# Editing a minibinder against a CopG domain protein

The target is a ribbon-helix-helix CopG domain-containing protein from Enterobacterales.

Target sequence: MIAVSLPDDLLAKLDDVVAKTGKKRSYLIRESLSIYLESIEHMNTDKKVELKTSKPFYETLIEEFKESTELVTDARKSPFTMFSDNGKLYVLNAKGNTRALDESSVNKFFDAFKATGSASPISYHDITFNSSYLLAALKNLMEREAL

Starting binder sequence: QSAYDKDVRIIREILEENFGEDYSEAEADELLDELYEAFDIDPNNPEYDPDFDESTFRRFAREFRRRRRA

Co-folded model of the target and the binder:
Amino acid sequence: MIAVSLPDDLLAKLDDVVAKTGKKRSYLIRESLSIYLESIEHMNTDKKVELKTSKPFYETLIEEFKESTELVTDARKSPFTMFSDNGKLYVLNAKGNTRALDESSVNKFFDAFKATGSASPISYHDITFNSSYLLAALKNLMEREAL
Amino acid sequence: QSAYDKDVRIIREILEENFGEDYSEAEADELLDELYEAFDIDPNNPEYDPDFDESTFRRFAREFRRRRRA
Repeated sequence: MIAVSLPDDLLAKLDDVVAKTGKKRSYLIRESLSIYLESIEHMNTDKKVELKTSKPFYETLIEEFKESTELVTDARKSPFTMFSDNGKLYVLNAKGNTRALDESSVNKFFDAFKATGSASPISYHDITFNSSYLLAALKNLMEREAL
Repeated sequence: QSAYDKDVRIIREILEENFGEDYSEAEADELLDELYEAFDIDPNNPEYDPDFDESTFRRFAREFRRRRRA
């Protein structure tokens, strides 16, 4: 529970609506706040994607991809496999190249994704050249969370 | 002109700048293919319009050459 102070003119408008609708103050406040907060989320849709855990993203990928998992990149549909081995994260791409994903770079990628919401791999060029794979893995994890 | 033609020009400029005449057309083609994979680029998409700046290509070209030498 929290307490908030309302300006007198806003409180008067709220009480007028209470009188006209018969609804309680608390209901009207909750409903109004819910509508407003949802409206803000829609204006910032590129920033609203979150994992449900505070665990570092690298650790999440290690745990979720203990079993070798086939994925495709979003635009090229290039197949690749993500897997973890001995606490390290790897990608095996369609050409047969195995790429180790650096823990710091993976976590910085996720921090940047949380800040911007960009699904474009080039947006992460200062951080990693593996962002096409990381975005595909991120999309896969979000789909698993059964929106 | 296609986004592919633009990217080919940028790649060749970067290769010439870093290696002079000491690169092959096959190496240029391979670098572009690796760039498209790294950034998930489909050059056949008519809406594709990458605005690669020179610094991004240079960093990628250095990484590409490092990988071939490893």

Every structure and binding effect described here is computed, not measured.

## Round 1: Y36E/A38L

In the binder's second helix, Y36 grazes target R76, and the A38 backbone hydrogen-bonds to target S132. The pair of edits is expected to reduce affinity sharply, and no reliable complex emerges. Leucine may be too bulky for this close backbone approach, though Y36E could also contribute.

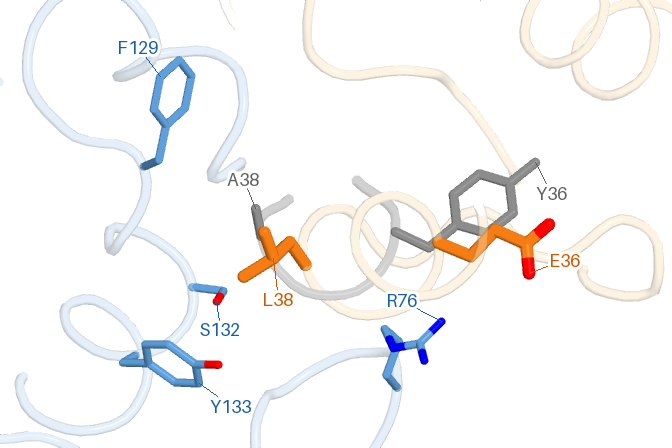
Y36E/A38L overlaid on the earlier pose near target R76, F129, S132 and Y133, with old side chains gray, new ones orange and target residues blue. Only one of the repeated predictions is pictured each time, with dashes for its possible hydrogen bonds; the text follows the consensus of the predictions, so the two can differ.

## Round 2: D33G/D40N

Binder D33, in helix 2, forms salt bridges with target R76 and K95. Loop residue D40 hydrogen-bonds to target T73 and the backbone of D74, A75 and R76. A large reduction in affinity is expected, with no dependable pose. Both edits remove negative charge from a basic neighborhood, and asparagine probably accepts backbone hydrogen bonds less well than aspartate.

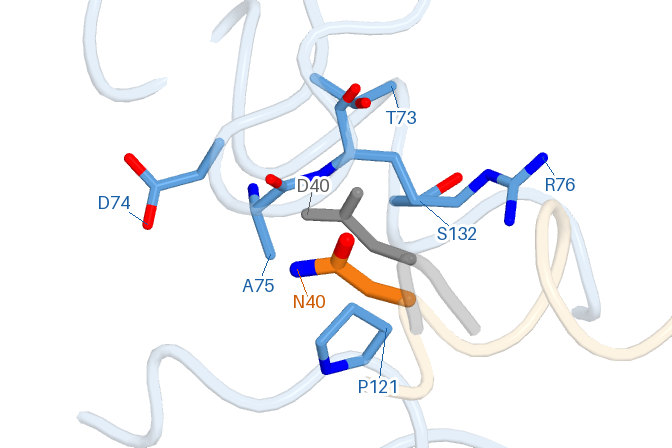
D40N overlaid on the earlier pose beside target T73, D74, A75 and R76.

## Round 3: A38G/R67E

Binder A38 meets target S132 through its backbone, while R67, in helix 3, lies against the like-charged target R99. These edits are expected to enhance affinity greatly, and the variant becomes the parent sequence. G38 makes backbone hydrogen bonds with target S131 and S132. E67 forms a salt bridge with target R99 and hydrogen-bonds to N130 and the A100 backbone. Closer backbone approach and relief of repulsion may both help.

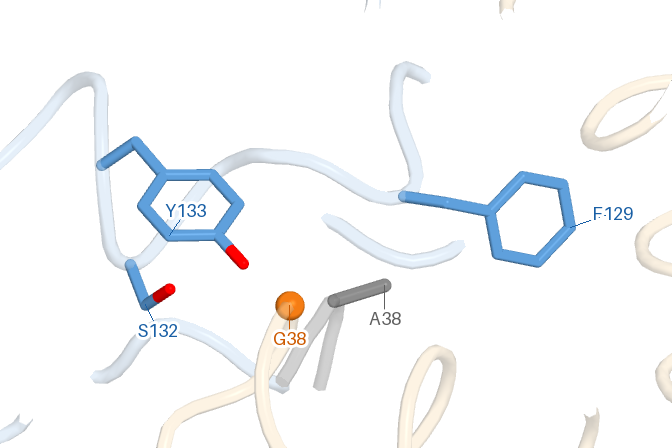
A38G near target F129, S132 and Y133, with the old binder overlaid on the new pose.

## Round 4: E30A/Y36M

In binder helix 2, E30 brushes target N97 and Y36 brushes target R76. Affinity is expected to stay about the same, so the parent sequence is kept. A30 has no lasting contact and M36 still only skims R76, suggesting that both positions are peripheral.

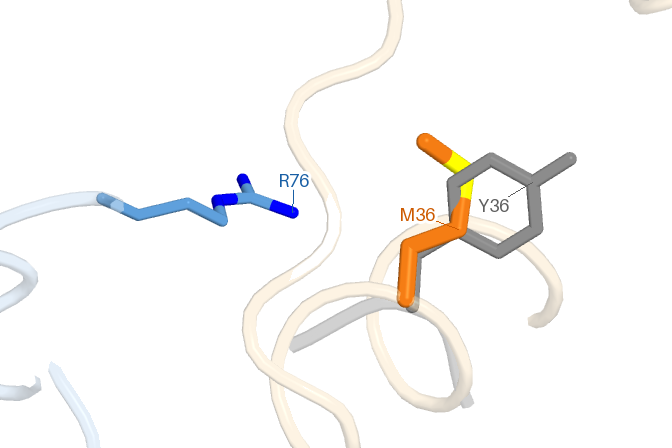
Y36M beside target R76.

## Round 5: F52M

Binder loop residue F52 rests against target I122. Methionine here is expected to reduce affinity. It still reaches I122, but contacts fade elsewhere, including the salt bridge from binder D33 to target R76. The rigid ring may brace the interface better than a flexible chain.

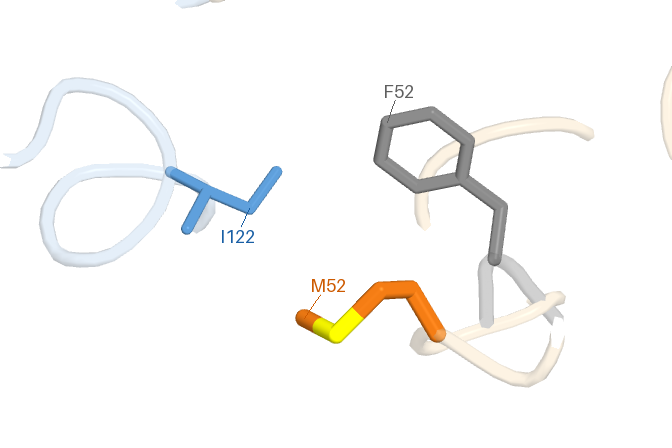
F52M beside target I122.

## Round 6: D49W/R59Y

Binder D49 sits in a loop without steady target contact. R59, in helix 3, hydrogen-bonds to the target H125 backbone and leans on F129. Together the edits are expected to reduce affinity. W49 finds no partner, and Y59 keeps the F129 contact but loses the hydrogen bond, which plausibly needs arginine's long reach.

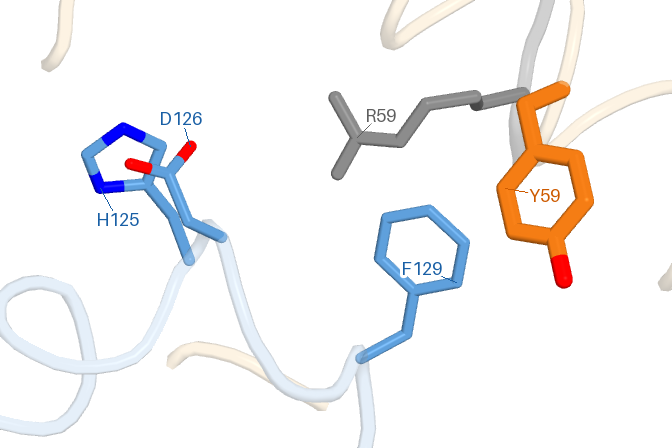
R59Y near target H125, D126 and F129.

## Round 7: F39M/E47D

Binder F39, in helix 2, nestles among target P121, I122, H125, T128 and F129, whereas loop residue E47 has no stable partner. The pair is expected to enhance affinity and is carried forward. M39 keeps these contacts except T128, while binder Y48 now reaches target I122 and binder T56 reaches F129. A flexible methionine may let its neighbors settle closer, although its effect is not separated from E47D, which still makes no steady contact.

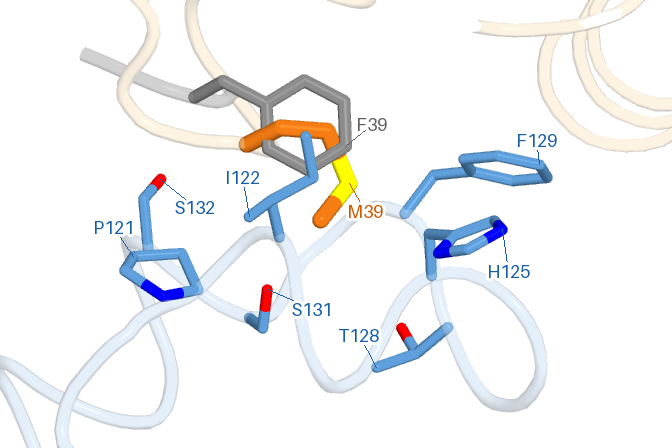
F39M among target P121, I122, H125, T128 and F129.

## Round 8: E37P/R68E

Binder E37, in helix 2, forms a salt bridge with target K95 and hydrogen bonds with S132 and Y133. R68, in the tail, lightly touches target N97 and T98. Affinity is expected to fall steeply, and the binder cannot be placed with confidence. Proline is the likelier cause, since it removes the carboxylate and tends to distort helices.

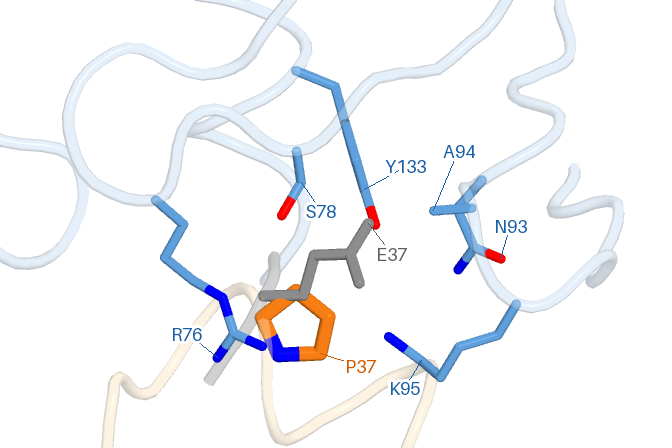
E37P overlaid on the earlier pose near target R76, S78, K95 and Y133.

## Round 9: L35Y/R68S

Binder L35, in helix 2, lies against target F129, and R68 skims target N97 and T98. This combination is expected to reduce affinity. Y35 still meets F129 and S68 grazes T98, but binder E37 exchanges its hydrogen bond to target Y133 for contacts with R76 and the S78 hydrogen-bonding partner. The larger ring may shift the helix, though R68S could share responsibility.

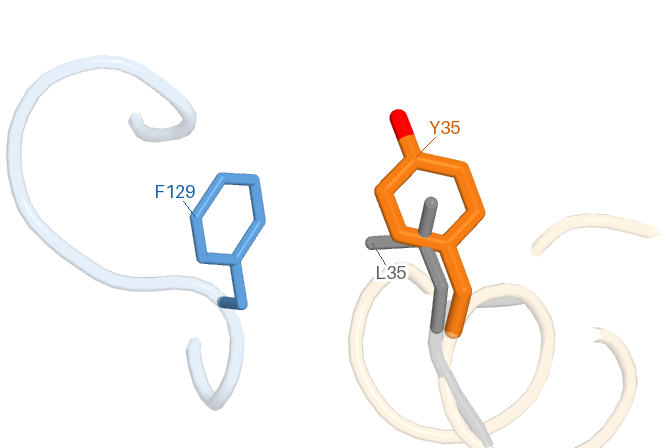
L35Y beside target F129.

## Round 10: T56Q/R59L

In binder helix 3, T56 contacts target F129, while R59 touches target D126 and F129 and hydrogen-bonds to the H125 backbone. The edits are expected to reduce affinity substantially. Q56 hydrogen-bonds to H125 but leaves F129, and L59 retains only F129. As in round 6, losing arginine's backbone hydrogen bond may be part of the cost.

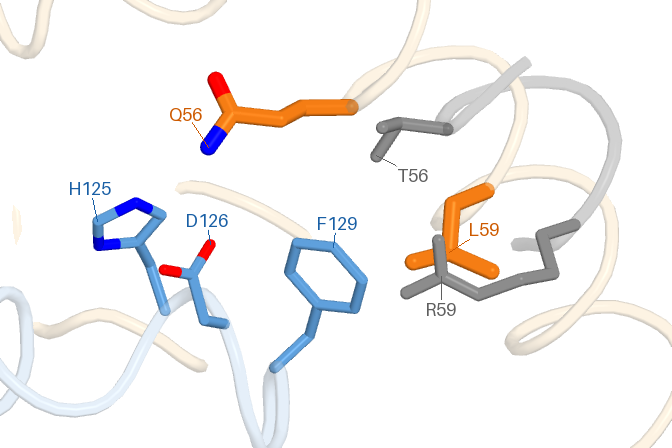
T56Q/R59L near target H125, D126 and F129.

## Round 11: G38M/F52I

Binder G38 bonds to the backbone of target S131 and S132, and F52 covers target I122 and H125. Much lower affinity is expected, with no trustworthy pose. A long side chain at 38 again seems hard to accommodate, and losing the F52 ring may add to the damage.

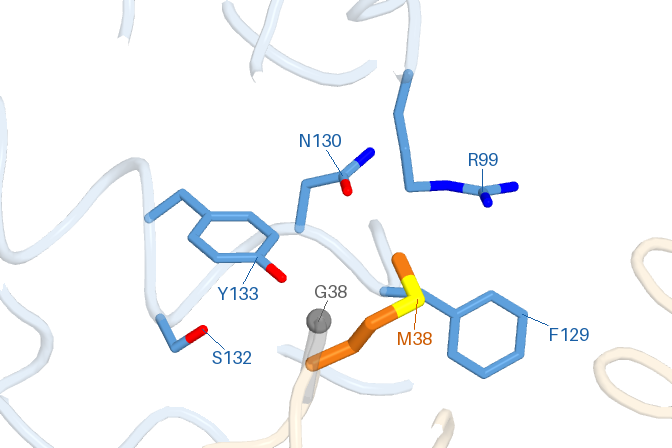
G38M near target R99, F129, N130, S132 and Y133.

## Round 12: G38A

This edit restores a methyl group where the binder backbone meets target S131 and S132. On its own, it is expected to reduce affinity. A38 keeps the S132 hydrogen bonds but loses S131, and binder E37 no longer rests against target Y133. Even a methyl appears to obstruct the approach, suggesting that glycine contributes to the gain in round 3.

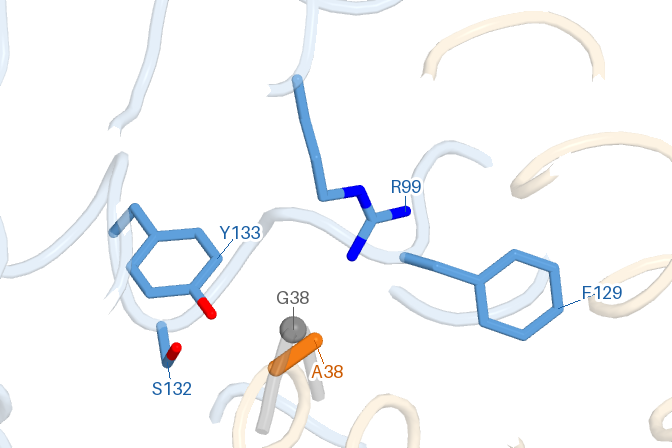
G38A near target R99, F129, S132 and Y133.

## Round 13: L35I

Binder L35 presses against target F129, and isoleucine changes only its branching. The edit is expected to enhance affinity, giving a new parent sequence. I35 keeps the F129 contact, while binder E37 gains a salt bridge to target R76, replacing that of binder D33, and a hydrogen bond to S78. Similar E37 bonds appear in round 9 without benefit, so the compact side chain's fit may matter more.

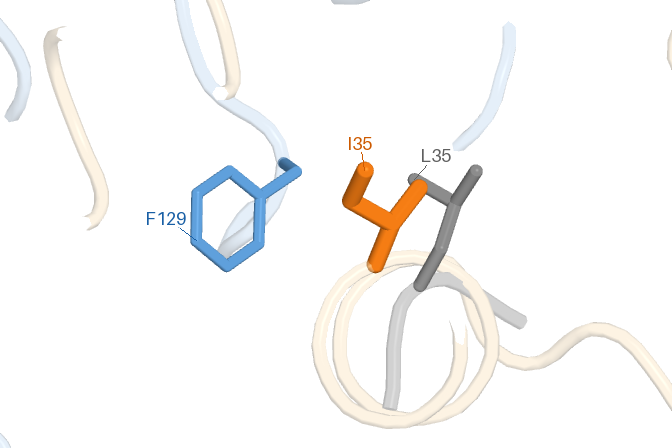
L35I beside target F129.

## Round 14: E37D/G38A

Binder E37 now engages target R76, S78 and N93, and G38 hydrogen-bonds to target S132. A large drop in affinity is expected, and the pose becomes uncertain. Alanine is already unfavorable alone, and a shorter acid next door may be unable to span any gap it opens.

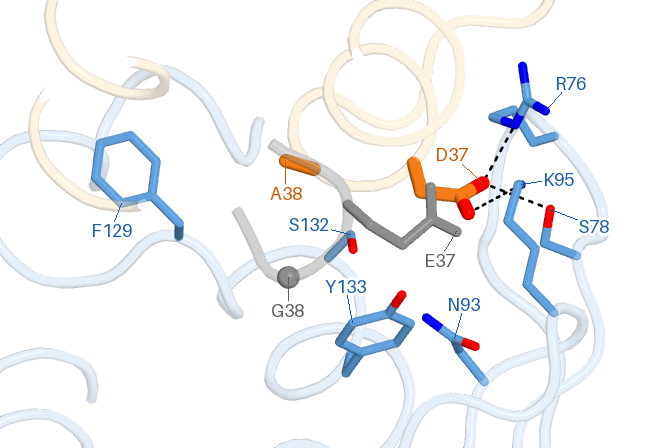
E37D/G38A near target R76, S78, N93 and S132.

## Round 15: E16K/E37D

Binder E16, in helix 1, has no regular target contact, while E37 pairs with target R76. Affinity is expected to remain essentially unchanged, and the parent sequence stands. K16 stays out of contact. D37 loses the salt bridge but hydrogen-bonds to target S78, S132 and Y133. Aspartate thus seems tolerable beside G38, implicating alanine or the combination in round 14.

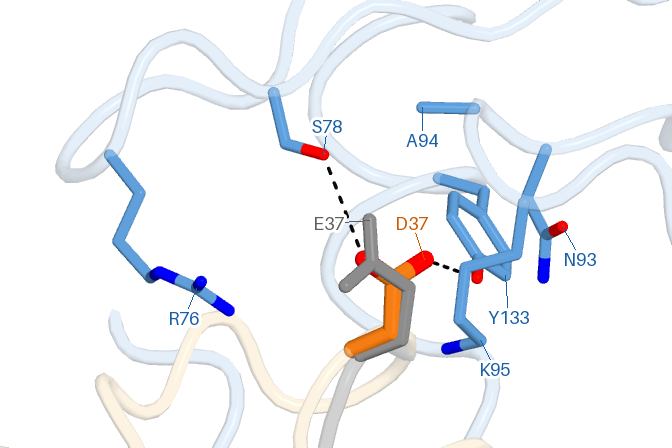
E37D near target R76, S78 and Y133.

## Round 16: Y48I/R69A

Binder loop residue Y48 now only grazes target I122, and tail residue R69 lies against target T98. No appreciable change in affinity is expected, and neither edit is kept. I48 loses its contact while A69 still touches T98, so neither large side chain seems essential.

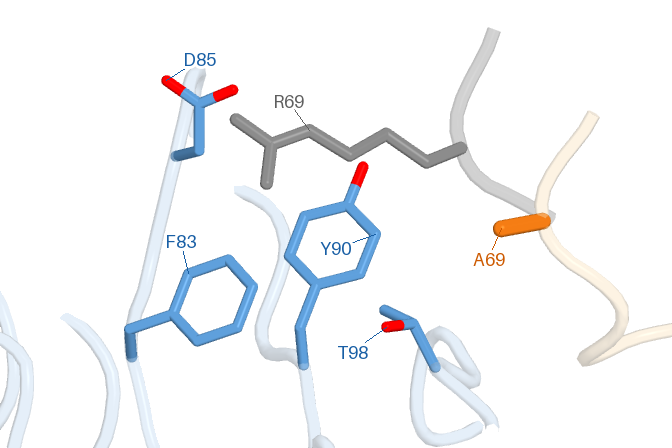
R69A near target F83, D85, Y90 and T98.

## Round 17: D33K

Binder D33 rests against target K95. Reversing its charge is expected to reduce affinity. K33 makes only glancing contact with K95, probably because like charges repel, and binder E67 loses its hydrogen bond to the target D102 backbone.

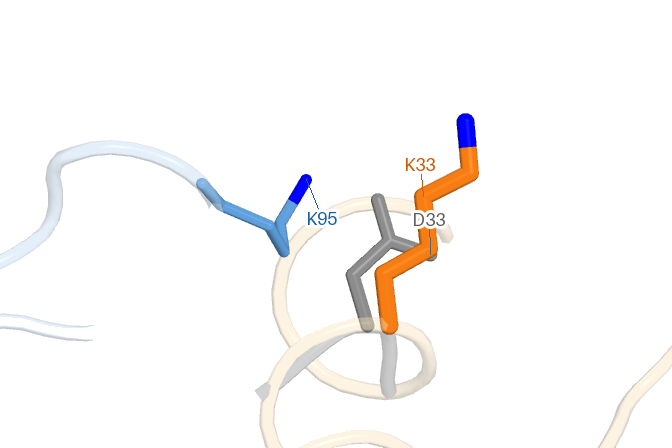
D33K beside target K95.

## What this target wants from a binder

The best design is the parent sequence from round 13, carrying L35I/A38G/F39M/E47D/R67E. It has a confidently modelled interface and is expected to enhance affinity greatly over the start.

Final binder sequence: QSAYDKDVRIIREILEENFGEDYSEAEADELLDEIYEGMDIDPNNPDYDPDFDESTFRRFAREFRRERRA

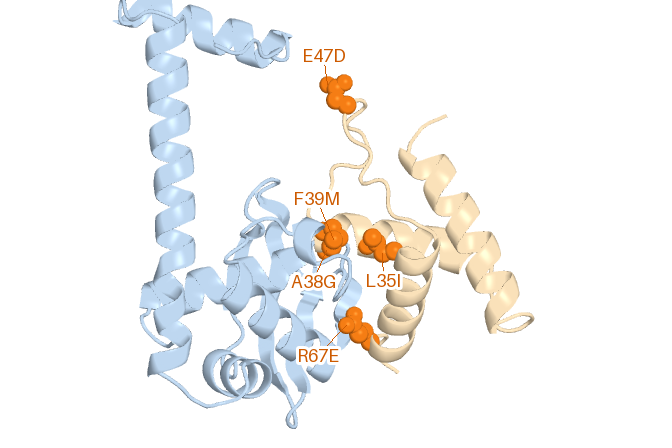
The final complex, with the target pale blue, the binder pale orange and the changed side chains as orange spheres.

The predictions favor glycine at binder position 38, where the backbone meets target S132. Nearby, they favor nonpolar side chains over target P121, I122, H125 and F129: isoleucine at binder 35, methionine at 39 and phenylalanine at 52. Binder F60 and F64 also cover F129 but are untested. Retaining T56 and R59 is favored, though neither is edited alone.

The target's basic residues appear best met by acids: binder D33 near K95, E37 near R76, and E34 and E67 at R99. Binder D40 supplies hydrogen bonds to the backbone of target D74, A75 and R76. Binder positions 16, 30, 48 and 69 look permissive.

The predictions argue against any side chain larger than glycine's at binder 38, a positive charge at 33 and methionine at 52. With less certainty, because the edits come in pairs, they also disfavor proline at 37, tyrosine at 35 and loss of the acid at 40.